# Side-chain swaps in a minibinder against BgtE-20062

The target was BgtE-20062 from Blumeria graminis.

Target sequence: MRPSSLLICLGIWLPSCVSELEFGNYRCGNGVTVRDYNIRMAFVAAQRRISGLSANEHQVLQDLLYTGVLARSANEALYQWEVDVPDSSGSSNYRYKYKITFNVSYEIRWIIYYRENGNTFTEVDCCTRL

Starting minibinder sequence: MEEFDRRYGFRLEGLSPAEARRELLVIQDELADEMEYLKEEGDEENFSRAFEMFLDAVRLYRELQ

All structures and outcomes reported here were computed with a structural model and, though plausible, have not been checked by experiment.

Step 1. V58→Y + R59→I altered helix 3 of the starting binder, where V58 rested against target Q47 and R59 had no stable partner. The variant ranked lower than the start. Y58 reached target Q47 and Y106, and I59 grazed target L10 and L14. However, binder R62 lost its contact with Y106, and binder Q28 its hydrogen bond to target S51, so the larger ring may have displaced useful interactions.

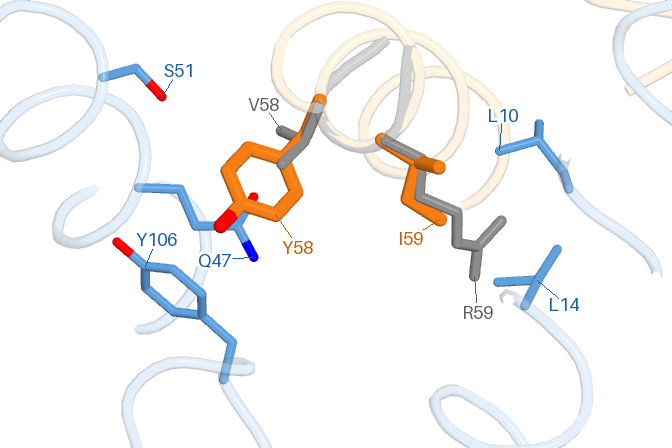
V58→Y + R59→I near target L10, L14, Q47, S51 and Y106, with the old binder laid onto the new pose, old side chains gray, new ones orange and target residues blue. Dashes in these pictures mark polar contacts in a single prediction; the text counts only contacts that most of the models share.

Step 2. D33→M + F51→Y + Y61→R was applied to the starting design. D33 had brushed target R48, F51 had sat among target F23, R40, F43 and V44, and Y61 had packed against target S51 and hydrogen-bonded to its backbone. This combination ranked lower. R61 kept the hydrogen bond without the packing, M33 found no lasting contact, and Y51 retained only R40 and V44. The added hydroxyl may have suited the target's aromatic patch poorly, although its effect was not isolated.

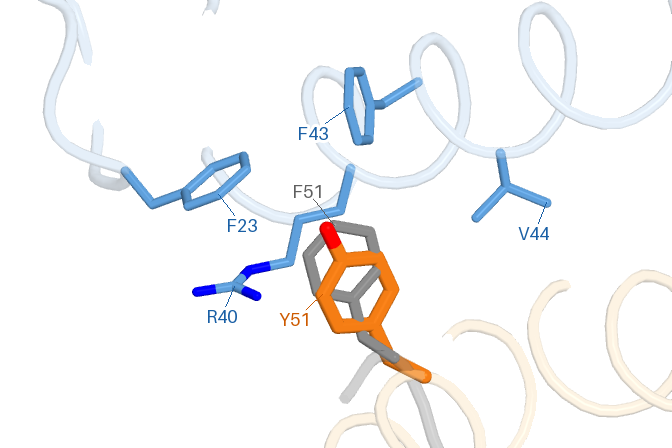
F51→Y beside target F23, R40, F43 and V44.

Step 3. L25→P + M35→S replaced helix 2 residues that lay against target S51 and against target M41 and V44, respectively. The result ranked below the start. Neither new residue held a steady contact, and the binder shifted, gaining salt bridges to target R48 but losing hydrogen bonds to target S51 and N38. Proline tends to disrupt helices, and serine is too short and polar to replace methionine's packing, so either could have contributed.

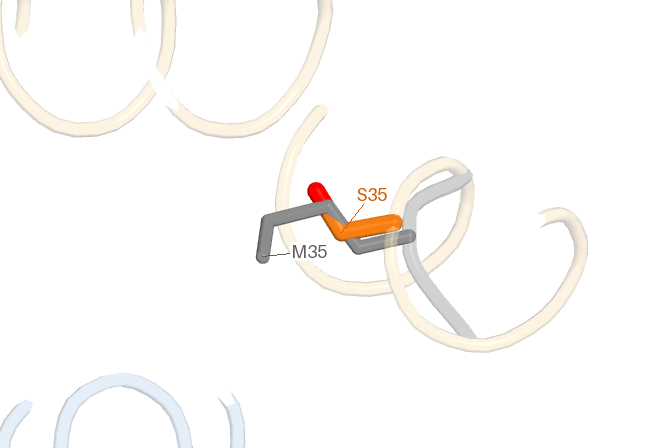
M35→S with the old binder laid onto the new pose and no target residue close enough to draw.

Step 4. K39→Y changed a helix 2 lysine that leaned on target Y37 and hydrogen-bonded to target N38. The swap ranked higher and became the running best. Y39 kept those interactions, added packing against target N38 and M41, and formed backbone-mediated hydrogen bonds with target Y37 and D84. Salt bridges also appeared from binder D33 and E36 to target R48, and from binder E44 to target R35. Tyrosine probably suited this partly polar site by offering both a flat packing surface and a hydroxyl.

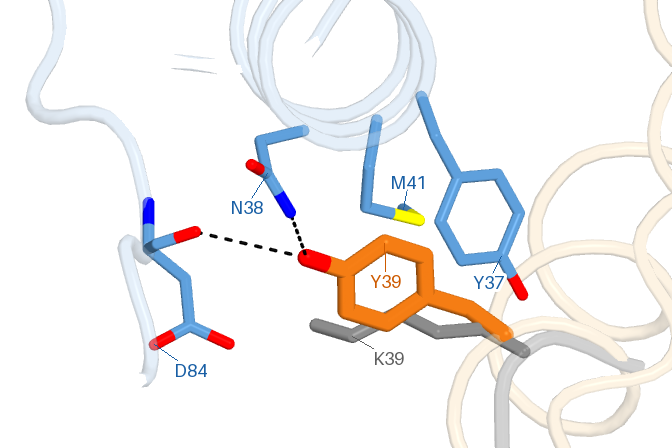
K39→Y among target Y37, N38, M41 and D84, with the old binder laid onto the new pose.

Step 5. E36→A + Y39→L was made in the new running best. E36 had contacted target M41 and paired with target R48, while Y39 had engaged target Y37, N38, M41 and D84. The pair ranked lower. In a shifted pose, A36 only skimmed M41 and L39 packed against Y37 alone. The smaller, nonpolar side chains could supply neither the salt bridge nor the hydrogen bonds, which likely explained the decline.

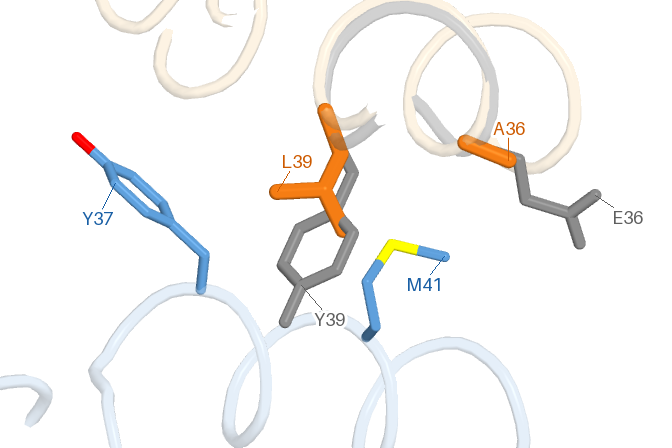
E36→A + Y39→L near target Y37 and M41, with the old binder laid onto the new pose.

Step 6. E44→P replaced a helix 3 glutamate that formed a salt bridge with target R35 and touched target Y37. It ranked lower than the running best. P44 made no persistent contact, the binder moved, and its Y39 lost the hydrogen bond to the target D84 backbone. Loss of the charge pair was a plausible cause, perhaps compounded by proline's constrained backbone.

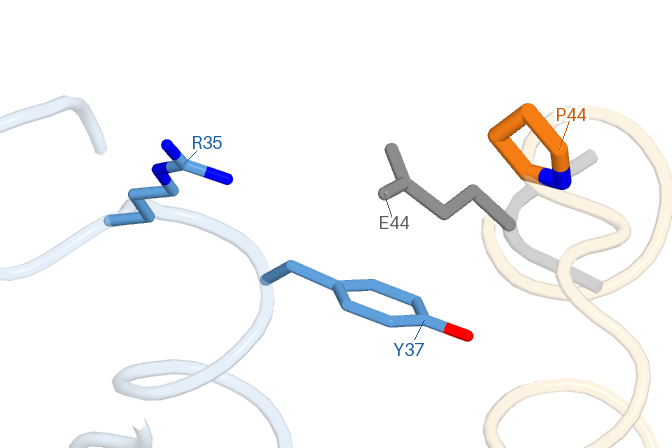
E44→P beside target R35 and Y37.

Step 7. E36→V + F51→E exchanged the glutamate facing target M41 and R48 and the phenylalanine facing target F23, R40, F43 and V44. The design ranked far lower. The model could not place the binder reliably, so no new contacts could be assigned. A carboxylate against a largely hydrophobic patch was probably costly, though the valine also removed a salt-bridging side chain.

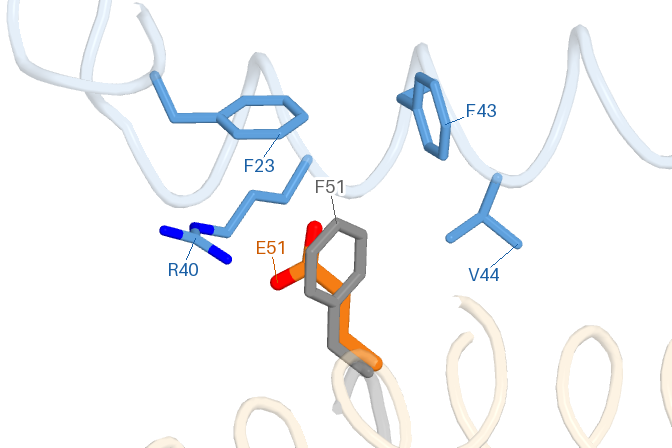
F51→E laid onto the earlier design's pose, with target F23, R40, F43 and V44.

Step 8. E44→Y returned to the glutamate that contacted target R35 and Y37. The variant ranked lower. Y44 still lay against Y37 but could not form the salt bridge. The pose changed, separating binder E36 from target R48 and binder Y39 from target M41. Together with the proline result, this suggested that position 44 needed its negative charge and that packing alone was insufficient.

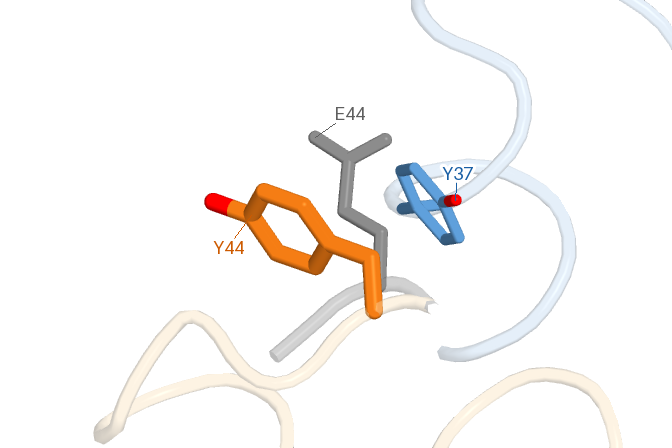
E44→Y beside target Y37, with the old binder laid onto the new pose.

Step 9. L25→R + Y39→A + E52→R spanned helices 2 and 3. L25 had rested on target S51, Y39 had occupied the site formed by target Y37, N38, M41 and D84, and E52 had grazed target R40. This design ranked far below the running best. R25 hydrogen-bonded to the S51 backbone, but A39 scarcely reached Y37 and R52 had no regular partner. The binder shifted, and its E36 and E44 lost their salt bridges. Removing the tyrosine was the likeliest cause, although the swaps were not separated.

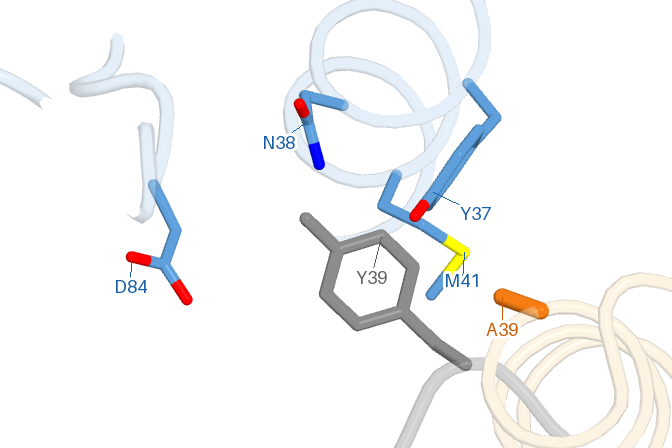
Y39→A among target Y37, N38, M41 and D84.

Step 10. F51→D + R59→I replaced the ring that covered target F23, R40, F43 and V44, along with an arginine lacking steady contacts. The outcome was a far lower rank. D51 formed a salt bridge with R40 but left the hydrophobic residues, I59 engaged nothing consistently, and the pose moved. As in step 7, an acid appeared to be a poor substitute for the ring, even with a charge partner available.

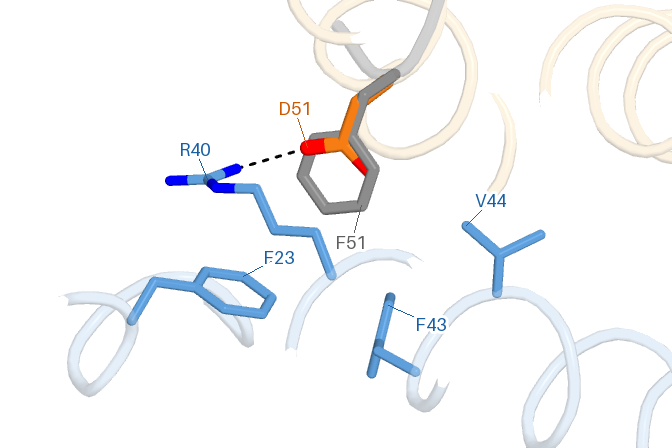
F51→D beside target F23, R40, F43 and V44.

Step 11. L25→F + R59→E changed the leucine on target S51 and the same unengaged arginine. The variant ranked far lower. F25 touched target S51 and G52, while E59 remained without a partner. In the altered pose, binder Y39 lost its hydrogen bond to the target D84 backbone, and binder E44 came away from target Y37. Contacts at the swapped positions did not explain so large a drop.

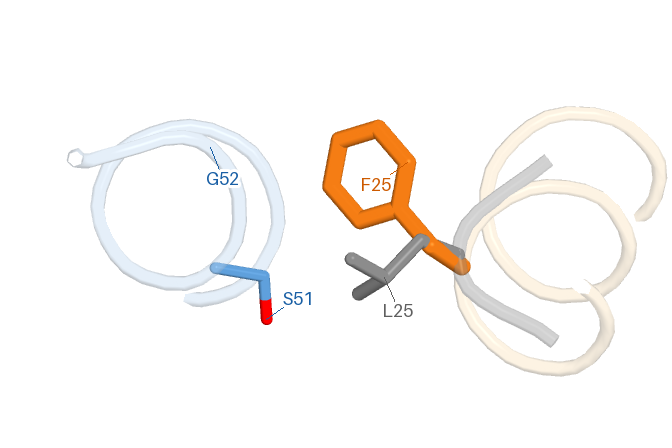
L25→F next to target S51 and G52.

Step 12. E52→R + F54→W + V58→H lay entirely in helix 3. E52 had brushed target R40, F54 had packed against target F43, V44 and Q47, and V58 had also met Q47. The design ranked higher, and all three swaps joined Y39 in the running best. W54 kept the same partners, H58 only skimmed Q47, and R52 had no stable contact. The binder settled differently, bringing its L25, Y39 and R59 against target L53, D84 and V18, respectively, while its L55 left target F43. The broader indole may have encouraged this fit, but no single swap could be credited.

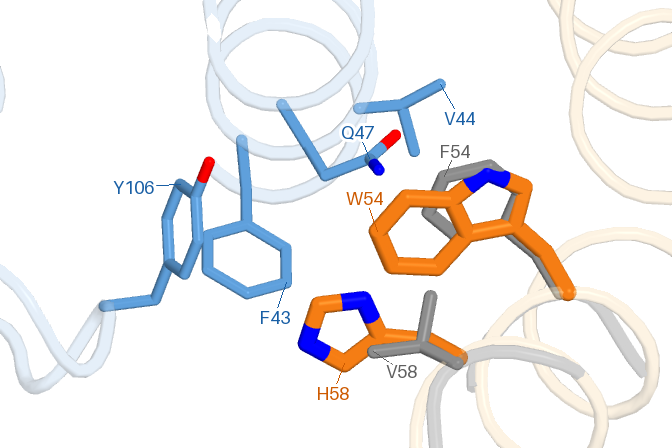
F54→W + V58→H near target F43, V44, Q47 and Y106, with the old binder laid onto the new pose.

Step 13. E63→A shortened a residue near the end of helix 3 that lightly touched target I12 and L14. The rank was essentially unchanged, and the swap was not carried forward. A63 still grazed I12, suggesting that this peripheral glutamate contributed little in that design.

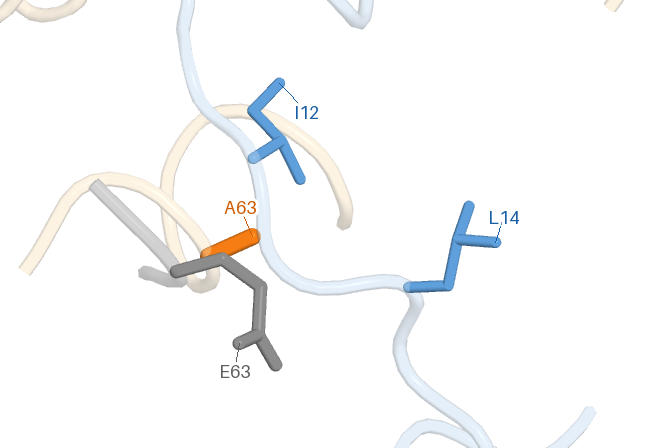
E63→A near target I12 and L14.

Step 14. A32→F + D33→W altered neighbors in helix 2, of which A32 packed against target R48 and D33 formed a salt bridge with it. The pair ranked higher and was carried into the running best. F32 spread across target M41, V44, A45 and R48, W33 lay against R48, and binder R59 gained a hydrogen bond to the target S19 backbone. The salt bridges from binder positions 33 and 36 were lost. Aromatic rings can pack well against arginine, and wider coverage of the target helix probably outweighed those losses, though neither swap was tested alone.

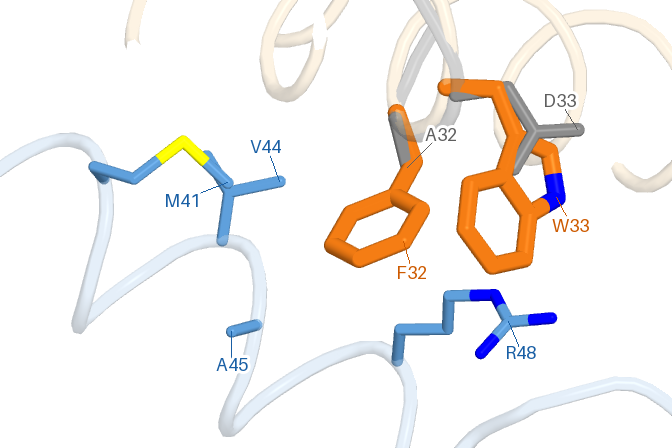
A32→F + D33→W against target M41, V44, A45 and R48.

Step 15. D5→E + R52→E + H58→L involved helices 1 and 3. In the running best, D5 hydrogen-bonded to target S5, R52 now paired with target E20, and H58 brushed target Q47. The combination ranked lower. Binder E5 had no steady partner, and E52 and L58 only grazed target R40 and Q47, respectively. The binder shifted, its F4 and L12 leaving target L6 and its L55 leaving target L21. The lost hydrogen bond and the charge reversal may both have loosened the predicted hold on the target's N-terminal region.

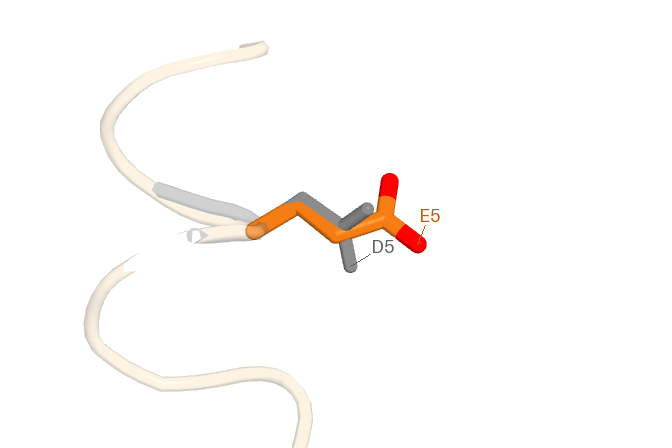
D5→E with the old binder laid onto the new pose and no target residue near enough to show.

Step 16. Y39→W enlarged the residue that packed against target Y37, N38, M41 and D84 and hydrogen-bonded to N38 and the D84 backbone. This single swap ranked far lower. W39 kept the packing partners and made a hydrogen bond to D84, but lost those to N38 and the D84 backbone. Farther away, binder F4 and L60 left target L6, and binder D5 lost its bond to target S5. The site apparently depended on tyrosine's shape and hydroxyl position more than on aromatic bulk.

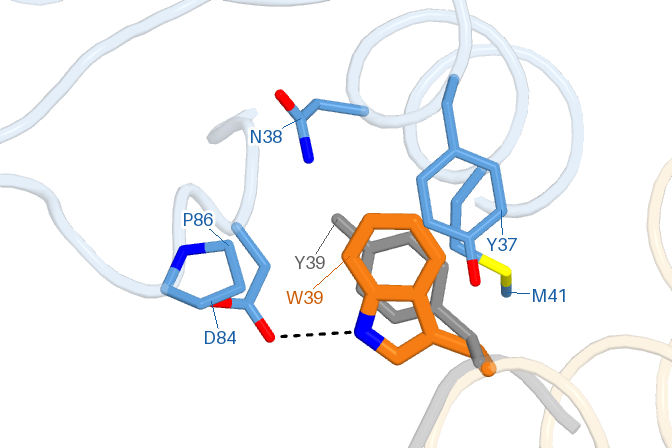
Y39→W among target Y37, N38, M41, D84 and P86.

The best design overall came from step 14 and carried A32→F + D33→W + K39→Y + E52→R + F54→W + V58→H. It ranked far higher than the start, and its interface was predicted with confidence.

Final minibinder sequence: MEEFDRRYGFRLEGLSPAEARRELLVIQDELFWEMEYLYEEGDEENFSRAFRMWLDAHRLYRELQ

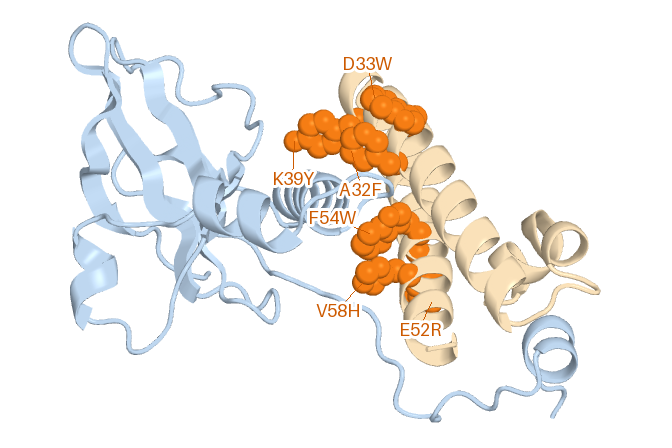
The whole final complex, with the target pale blue, the binder pale orange and side chains that differ from the start as orange spheres.

Overall, the predictions favored a binder that covered the target helix from Y37 to R48 with aromatic and other hydrophobic side chains. Binder F32, W33 and M35 supplied these from helix 2, and F47, F51 and W54 from helix 3. The clearest preferences, each supported by single swaps, were tyrosine at binder position 39, linking target N38 and D84, and glutamate at position 44, facing target R35. With less direct support, the predictions also favored binder R52 opposite target E20, binder D5 beside target S5, and nonpolar binder residues F4, L12 and L60 around target L6.

The changes they disfavored most were an acid at binder position 51, tryptophan or alanine at position 39, and the pair L25→F + R59→E. Designs with an uncharged residue at 44, leucine at 39, tyrosine at 51, or L25→P + M35→S also ranked lower. Of these, only Y39→W and the swaps at position 44 were tested alone, so the other cautions rested on combinations.